Scientist: The target is a cytochrome c domain-containing protein from Pseudomonadota: MTYRQTAILLLALCAGSAAAAPVNGEKIYTATCLACHGAGVLGAPKTGDKAGWKPRIAKGKPALYASALNGVKMMPPRGGNPALKDDEVKAAVDFMTAKSN

The starting design is a 71-residue minibinder: SNKLAFFIEALAGMSKENIERMYQHLKRNATQEMAELRARGSGREERRKYRELKRQYEELKEGYEEFMKNQ

Folding the sequences together gives this model.
């Protein structure tokens, strides 16, 4: 006879958000994204070009992050550096969009 | 060009493995798009897009090769 064991479980999700040190998006951008997004290589929108970035920003941040993480057309996944973590890629996207809005 | 010089200078801040990975991705996708533009026919717009993409890709290739030669 065994009964009730417990259905517990619950709330277990809060702990996963231990904050790491802040990611420096400008540093990530300079080391990974600048070669293409600084010069506008093969249609890459240039950082600082508000007109070029406007239609991309209009898609929304989730779409920009997905394109940067997974690659799209000429842009390789994670700018060509598979060692970048998701938060590092997103920080570089945030840097470029902040300079380009 | 200023664009080529900027691109070459920016490559110096990247690891060789990442430069090669980036370049091979760009090469594959640019050459694939050029082939698709040719396959769509010889209309005026397609020829213009092809010539512009080819010019951009050849400039990129020149920058990559010049950087790698001087390593």
């Amino acid at each position: 006879m065994t009964y009730r064991q417990t259905a517990i479980l619950l709330l277990a999700l809060c702990a996963g958000s231990a904050a790491a040190a802040p990611v420096n998006g400008e540093k990530i951008y300079t080391a990974t994204c600048l070669a293409c997004h600084g010069a506008g290589v093969l249609g890459a929108p240039k950082t600082g070009d508000k007109a070029g970035w406007k239609p991309r920003i209009a898609k929304g941040k989730p779409a920009l992050y997905a394109s940067a993480l997974n690659g799209v057309k000429m842009m390789p996944p994670r700018g060509g550096n598979p060692a970048l973590k998701d938060d590092e890629v997103k920080a570089a996207v945030d840097f470029m969009t902040a300079k380009s809005n | 060009s200023n664009k080529l010089a900027f691109f070459i200078e920016a490559l110096a801040g990247m690891s060789k493995e990442n430069i090669e990975r980036m370049y091979q991705h760009l090469k594959r996708n640019a050459t694939q798009e050029m082939a698709e533009l040719r396959a769509r026919g010889s209309g005026r717009e397609e020829r213009r897009k092809y010539r512009e993409l080819k010019r951009q890709y050849e400039e990129l290739k020149e920058g990559y090769e010049e950087f790698m030669k001087n390593q």

Where do they meet?

Colleague: The binder's first helix lies against target residues L34, A35 and G38 through V41. Its second helix follows the target loop from K73 to P82 and reaches L42, while its third meets V41 and L42. The site is largely nonpolar, with loop backbone available for hydrogen bonds. Every structure and outcome here comes from a prediction model, with nothing measured in a lab.

Scientist: Binder K3, in the first helix, touches target A39 and G40 and hydrogen-bonds to the G40 backbone. What does K3Q do?

Colleague: It is predicted to be neutral, so lysine stays. Glutamine still touches A39 and hydrogen-bonds to the backbones of A39 and G40, which suggests that a positive charge is dispensable here.

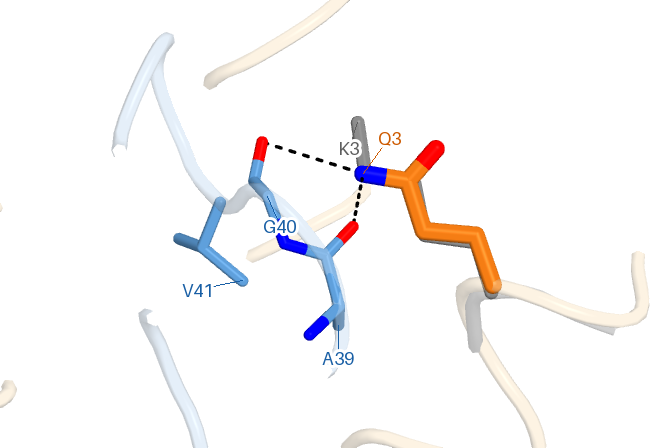
K3Q beside target A39, G40 and V41, with the old side chain gray, the new one orange and target residues blue. These views use one predicted model apiece and draw its polar contacts as dashes; some don't hold up in repeat predictions, and the text doesn't count them.

Scientist: In the binder's third helix, L60 rests against target V41 and L42. How about L60W?

Colleague: Computed binding goes down sharply, and the swap is dropped. Tryptophan meets the same residues, but contacts shift elsewhere: binder K3 loses its hydrogen bond to target G40, while binder N29 gains one to the target K73 backbone. The bulky indole may push the binder out of position.

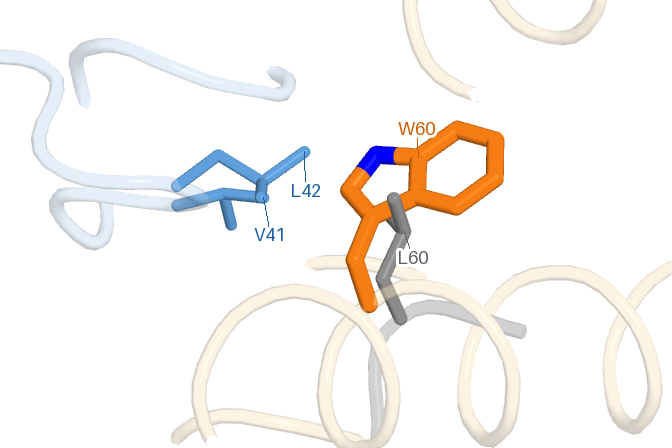
L60W with target V41 and L42.

Scientist: Nearby, binder Q56 also touches target L42. What happens with Q56R?

Colleague: That design is a poorer predicted binder, so glutamine remains. Arginine still touches L42, and the contacts don't explain the loss.

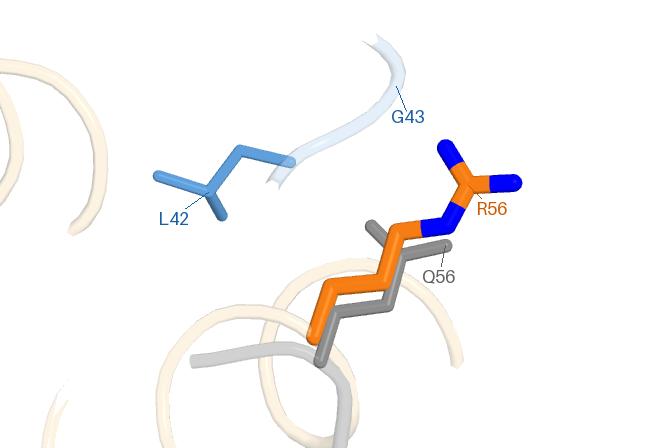
Q56R with target L42 and G43.

Scientist: L26, in the binder's second helix, lies against target L42 and M74. And L26F?

Colleague: It is predicted to weaken binding and is set aside. The ring keeps those neighbors and adds target C36 and P76, but binder K3 loses its bond to target G40, and binder R21 no longer lies against target G80. A rigid ring may gain local contact at the expense of the wider fit.

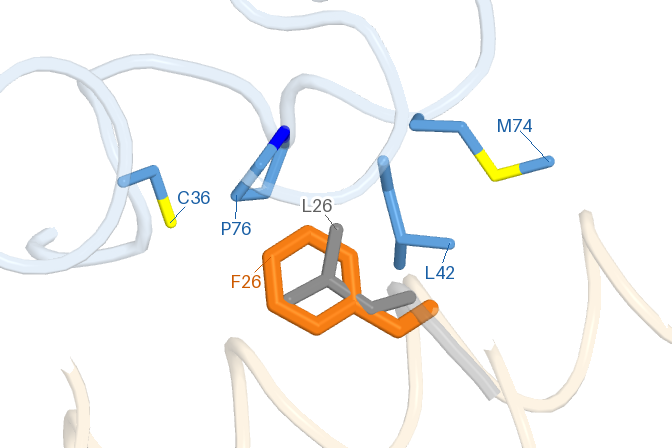
L26F among target C36, L42, M74 and P76.

Scientist: Binder L11, in the first helix, only grazes target A35. Does L11K matter?

Colleague: It is predicted to be strongly deleterious, so leucine stays. Lysine finds no stable partner, and the helix's contacts rearrange: binder F6 leaves target L34 for A35 and C36, and binder K3 loses target A39 and its G40 bond. Leucine probably helps seat this helix through nonpolar packing that a charge disrupts.

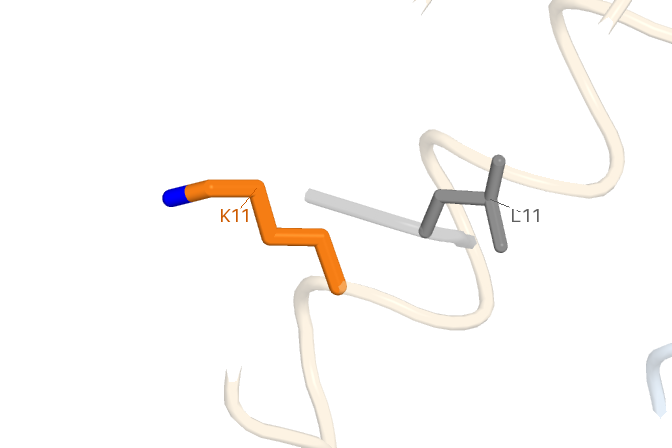
L11K, with the old binder overlaid on the new pose and no target residue near enough to draw.

Scientist: Back at binder K3, with its target A39 contact and G40 hydrogen bond, what about K3L?

Colleague: Computed binding goes down, and lysine is retained. Leucine touches target A39 and V41 but makes no hydrogen bond. Binder F7 also loses V41, though binder Q56 gains a bond to the target L42 backbone. Since glutamine is tolerated, bonding to the backbone looks like the useful feature at position 3.

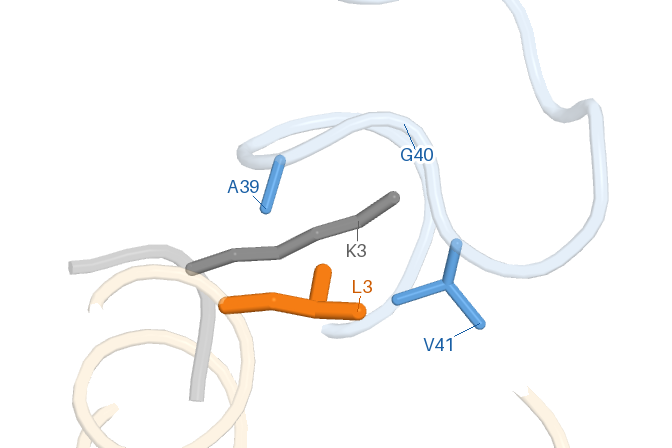
K3L with target A39, G40 and V41.

Scientist: Binder F6, a turn along, covers target L34, G38 and A39. How does F6L fare?

Colleague: Computed binding is about unchanged, and the swap isn't adopted. Leucine merely brushes A39, so the ring's contacts apparently contribute less than their extent suggests.

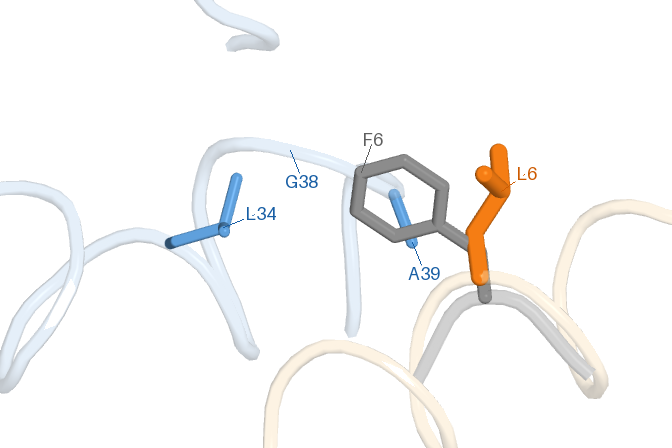
F6L with target L34, G38 and A39.

Scientist: On the same helix, binder A10 sits against target L34 and A35. What comes of A10L?

Colleague: A much poorer predicted binder, so alanine stays. The complex can't be placed with confidence, leaving no reliable new contacts to read. Most likely the surfaces approach too closely here to admit a leucine.

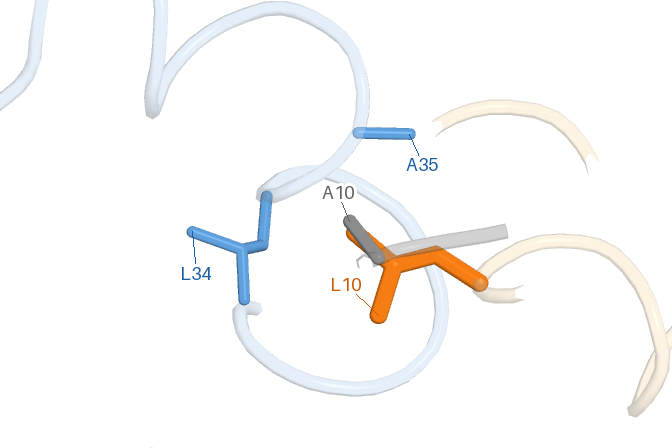
A10L with target L34 and A35.

Scientist: Further along that helix, binder G13 hardly reaches target A31. What about G13H?

Colleague: It is predicted to strengthen binding, and this becomes the best design so far, on which the next swaps are made. Histidine rests against target T30, plausibly extending the interface where glycine has no side chain to offer. Replacing flexible glycine may also steady the helix.

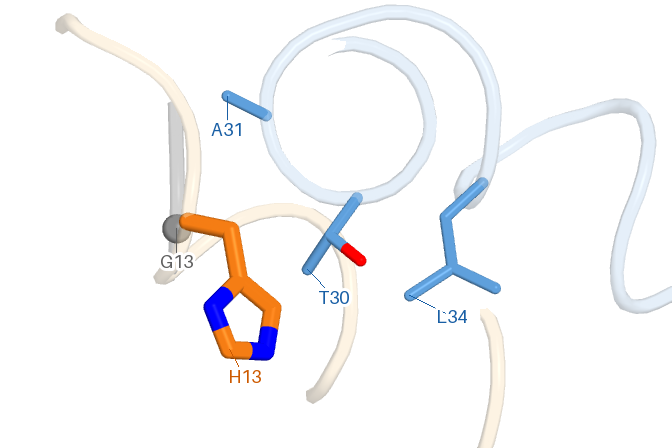
G13H with target T30, A31 and L34.

Scientist: In that design, H25 of the binder's second helix hydrogen-bonds to the target K73 backbone and touches M75 and P76. What does H25Y do?

Colleague: The prediction is neutral, so histidine remains. Tyrosine bonds to the backbones of target K73 and M75 and lies along M74 through P77. Elsewhere, binder N29 gains a bond to the K73 backbone, while binder R21 loses its packing against target G80. The gains and losses may cancel.

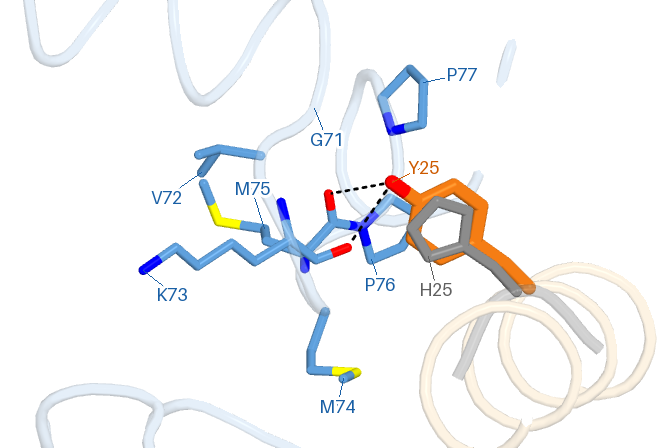
H25Y beside the target stretch from G71 to P77.

Scientist: Binder L60 now touches only target L42. How does L60F compare?

Colleague: Computed binding holds about level, and leucine is kept. Phenylalanine reaches both V41 and L42, and binder L26 picks up target P76, but binder R21 again loses its packing on target G80. Considering tryptophan's result, there seems to be room for the smaller ring only, although those designs also differ at position 13.

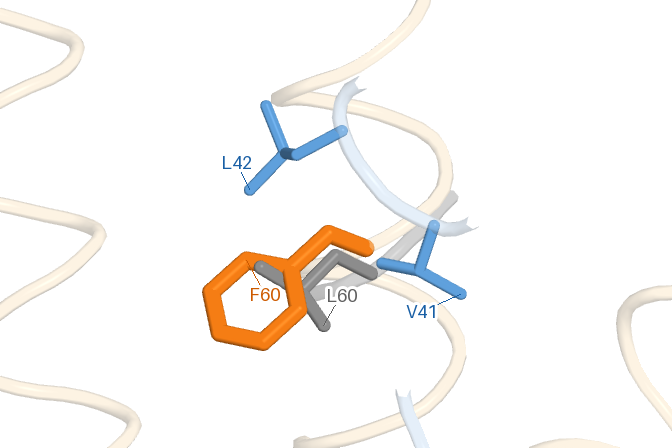
L60F with target V41 and L42.

Scientist: With H13 present, binder K3 still touches target A39 and G40 and bonds to the G40 backbone. What does K3L do here?

Colleague: Again it is predicted to be deleterious and is discarded. Leucine touches only target V41. Binder Q56 gains its bond to the target L42 backbone as before, which apparently fails to make up for the missing G40 bond.

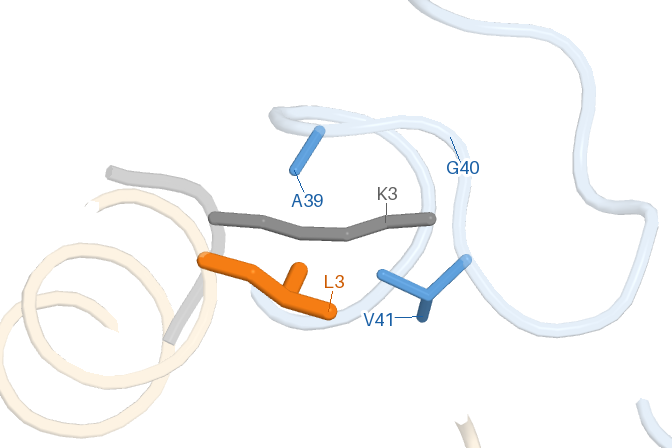
K3L in the H13 design, with target A39, G40 and V41.

Scientist: And F6L in this background, where the binder's ring still covers target L34, G38 and A39?

Colleague: It is neither a better nor a poorer predicted binder, so phenylalanine stays. Leucine again only skims A39, reinforcing the idea that this position doesn't need a ring.

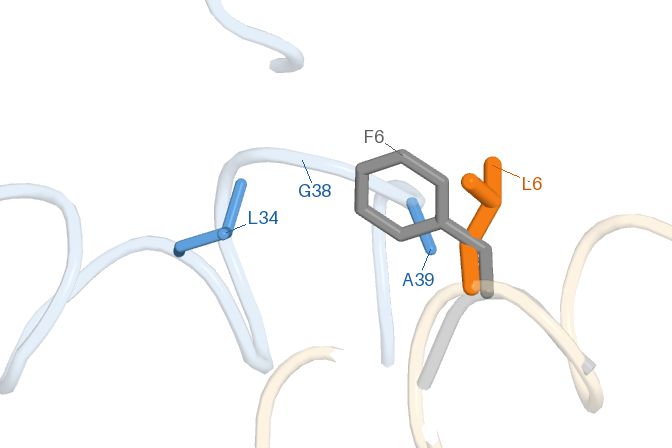
F6L in the H13 design, with target L34, G38 and A39.

Scientist: Its neighbor, binder F7, lies against target A35 and V41. What happens with F7R?

Colleague: The swap is predicted to weaken binding greatly and isn't kept. Arginine makes no lasting target contact. Binder F6 loses target A39, and binder K3 and R21 lose their bonds to the target backbone at G40 and G80. A charged group probably suits this nonpolar patch badly, and losing the ring seems to loosen both helices.

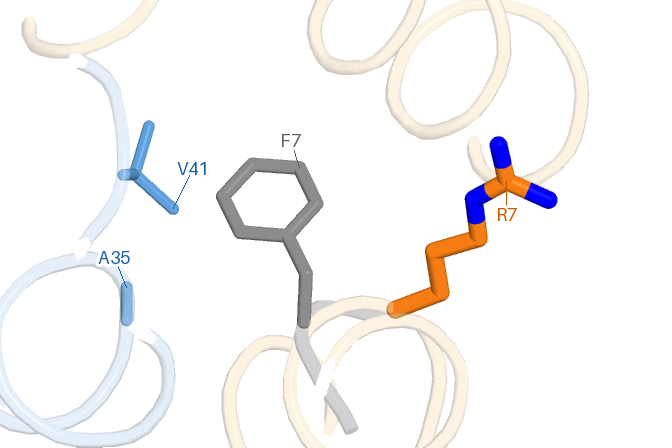
F7R with target A35 and V41.

Scientist: Binder L26 still touches target L42 and M74. How about L26M?

Colleague: Computed binding goes up, making G13H+L26M the best design so far. Methionine keeps target L42 and trades M74 for C36. Binder K3, L11 and M22 also gain contacts with target V41, A35 and P76, respectively. Phenylalanine reaches C36 too, so that contact alone is an unlikely explanation. Methionine's flexible, unbranched chain may fit while letting its surroundings settle closer.

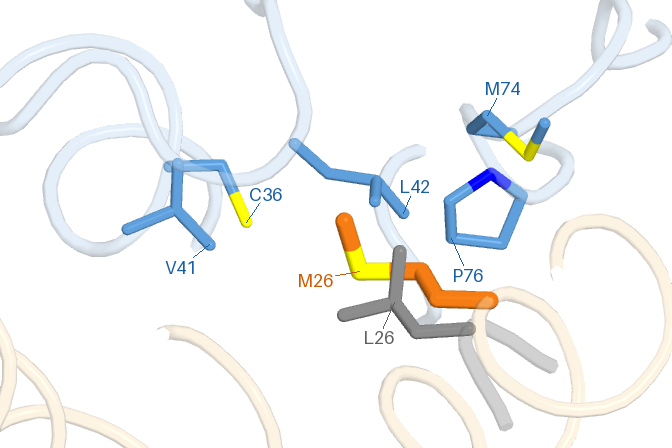
L26M among target C36, V41, L42, M74 and P76.

Scientist: Binder N29, in the second helix, touches target K73 and M74. What does N29D do to that design?

Colleague: It gives a poorer predicted binder, so asparagine stays. Aspartate keeps both contacts but forms no salt bridge with K73, and binder H25 loses a hydrogen bond to the target M75 backbone. A negative charge may be costly beside methionine and backbone carbonyls, even with a lysine nearby.

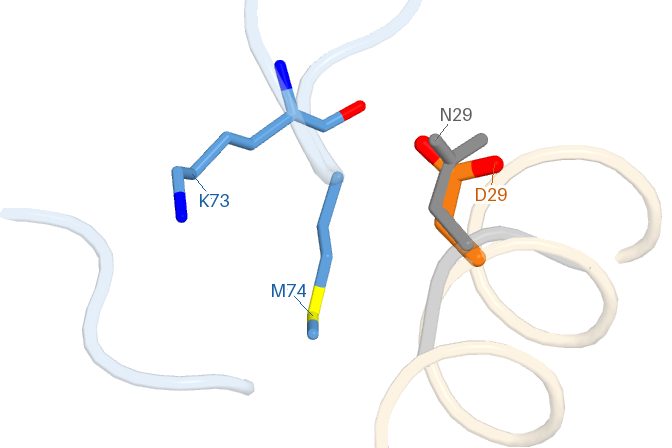
N29D with target K73 and M74.

Scientist: Which design is best overall?

Colleague: G13H+L26M, a far better predicted binder than the start, with a confidently modelled interface: SNKLAFFIEALAHMSKENIERMYQHMKRNATQEMAELRARGSGREERRKYRELKRQYEELKEGYEEFMKNQ

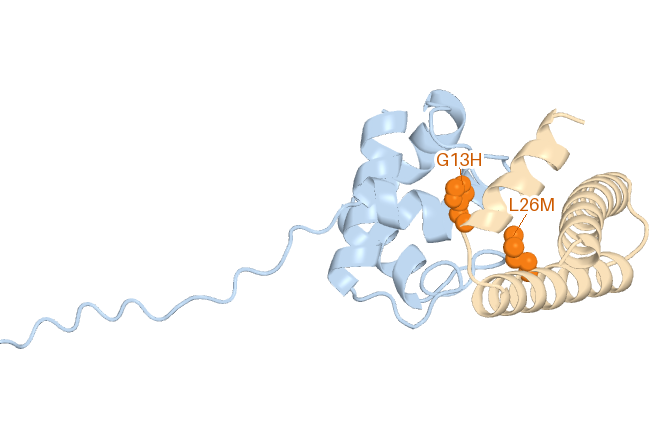
The whole final complex, with the target pale blue, the binder pale orange and the G13H and L26M side chains as orange spheres.

Scientist: So what does this target want from a binder?

Colleague: The predictions favor a snug, nonpolar first helix against target L34, A35 and V41, with a large hydrophobic residue at binder position 7, a small one at 10 and a nonpolar one at 11. They favor a hydrogen-bond donor such as lysine or glutamine at 3 for the target G40 backbone, histidine at 13 by target T30, and flexible methionine at 26 against target C36 and L42.

Along the target's K73 to P82 loop, binder R21 and H25 bond to the backbone, binder E33 forms a salt bridge with K73, and neutral asparagine is preferred to aspartate at 29. R21 and E33 are never swapped, so their importance is untested. Binder position 6 tolerates leucine, 25 tyrosine and 60 phenylalanine, without predicted gain.

The predictions disfavor the charged swaps at binder positions 7, 11, 29 and 56, leucine at 3 or 10, phenylalanine at 26 and tryptophan at 60. Overall, they favor side chains that fit their own spot while preserving the hydrogen bonds to the target's backbone.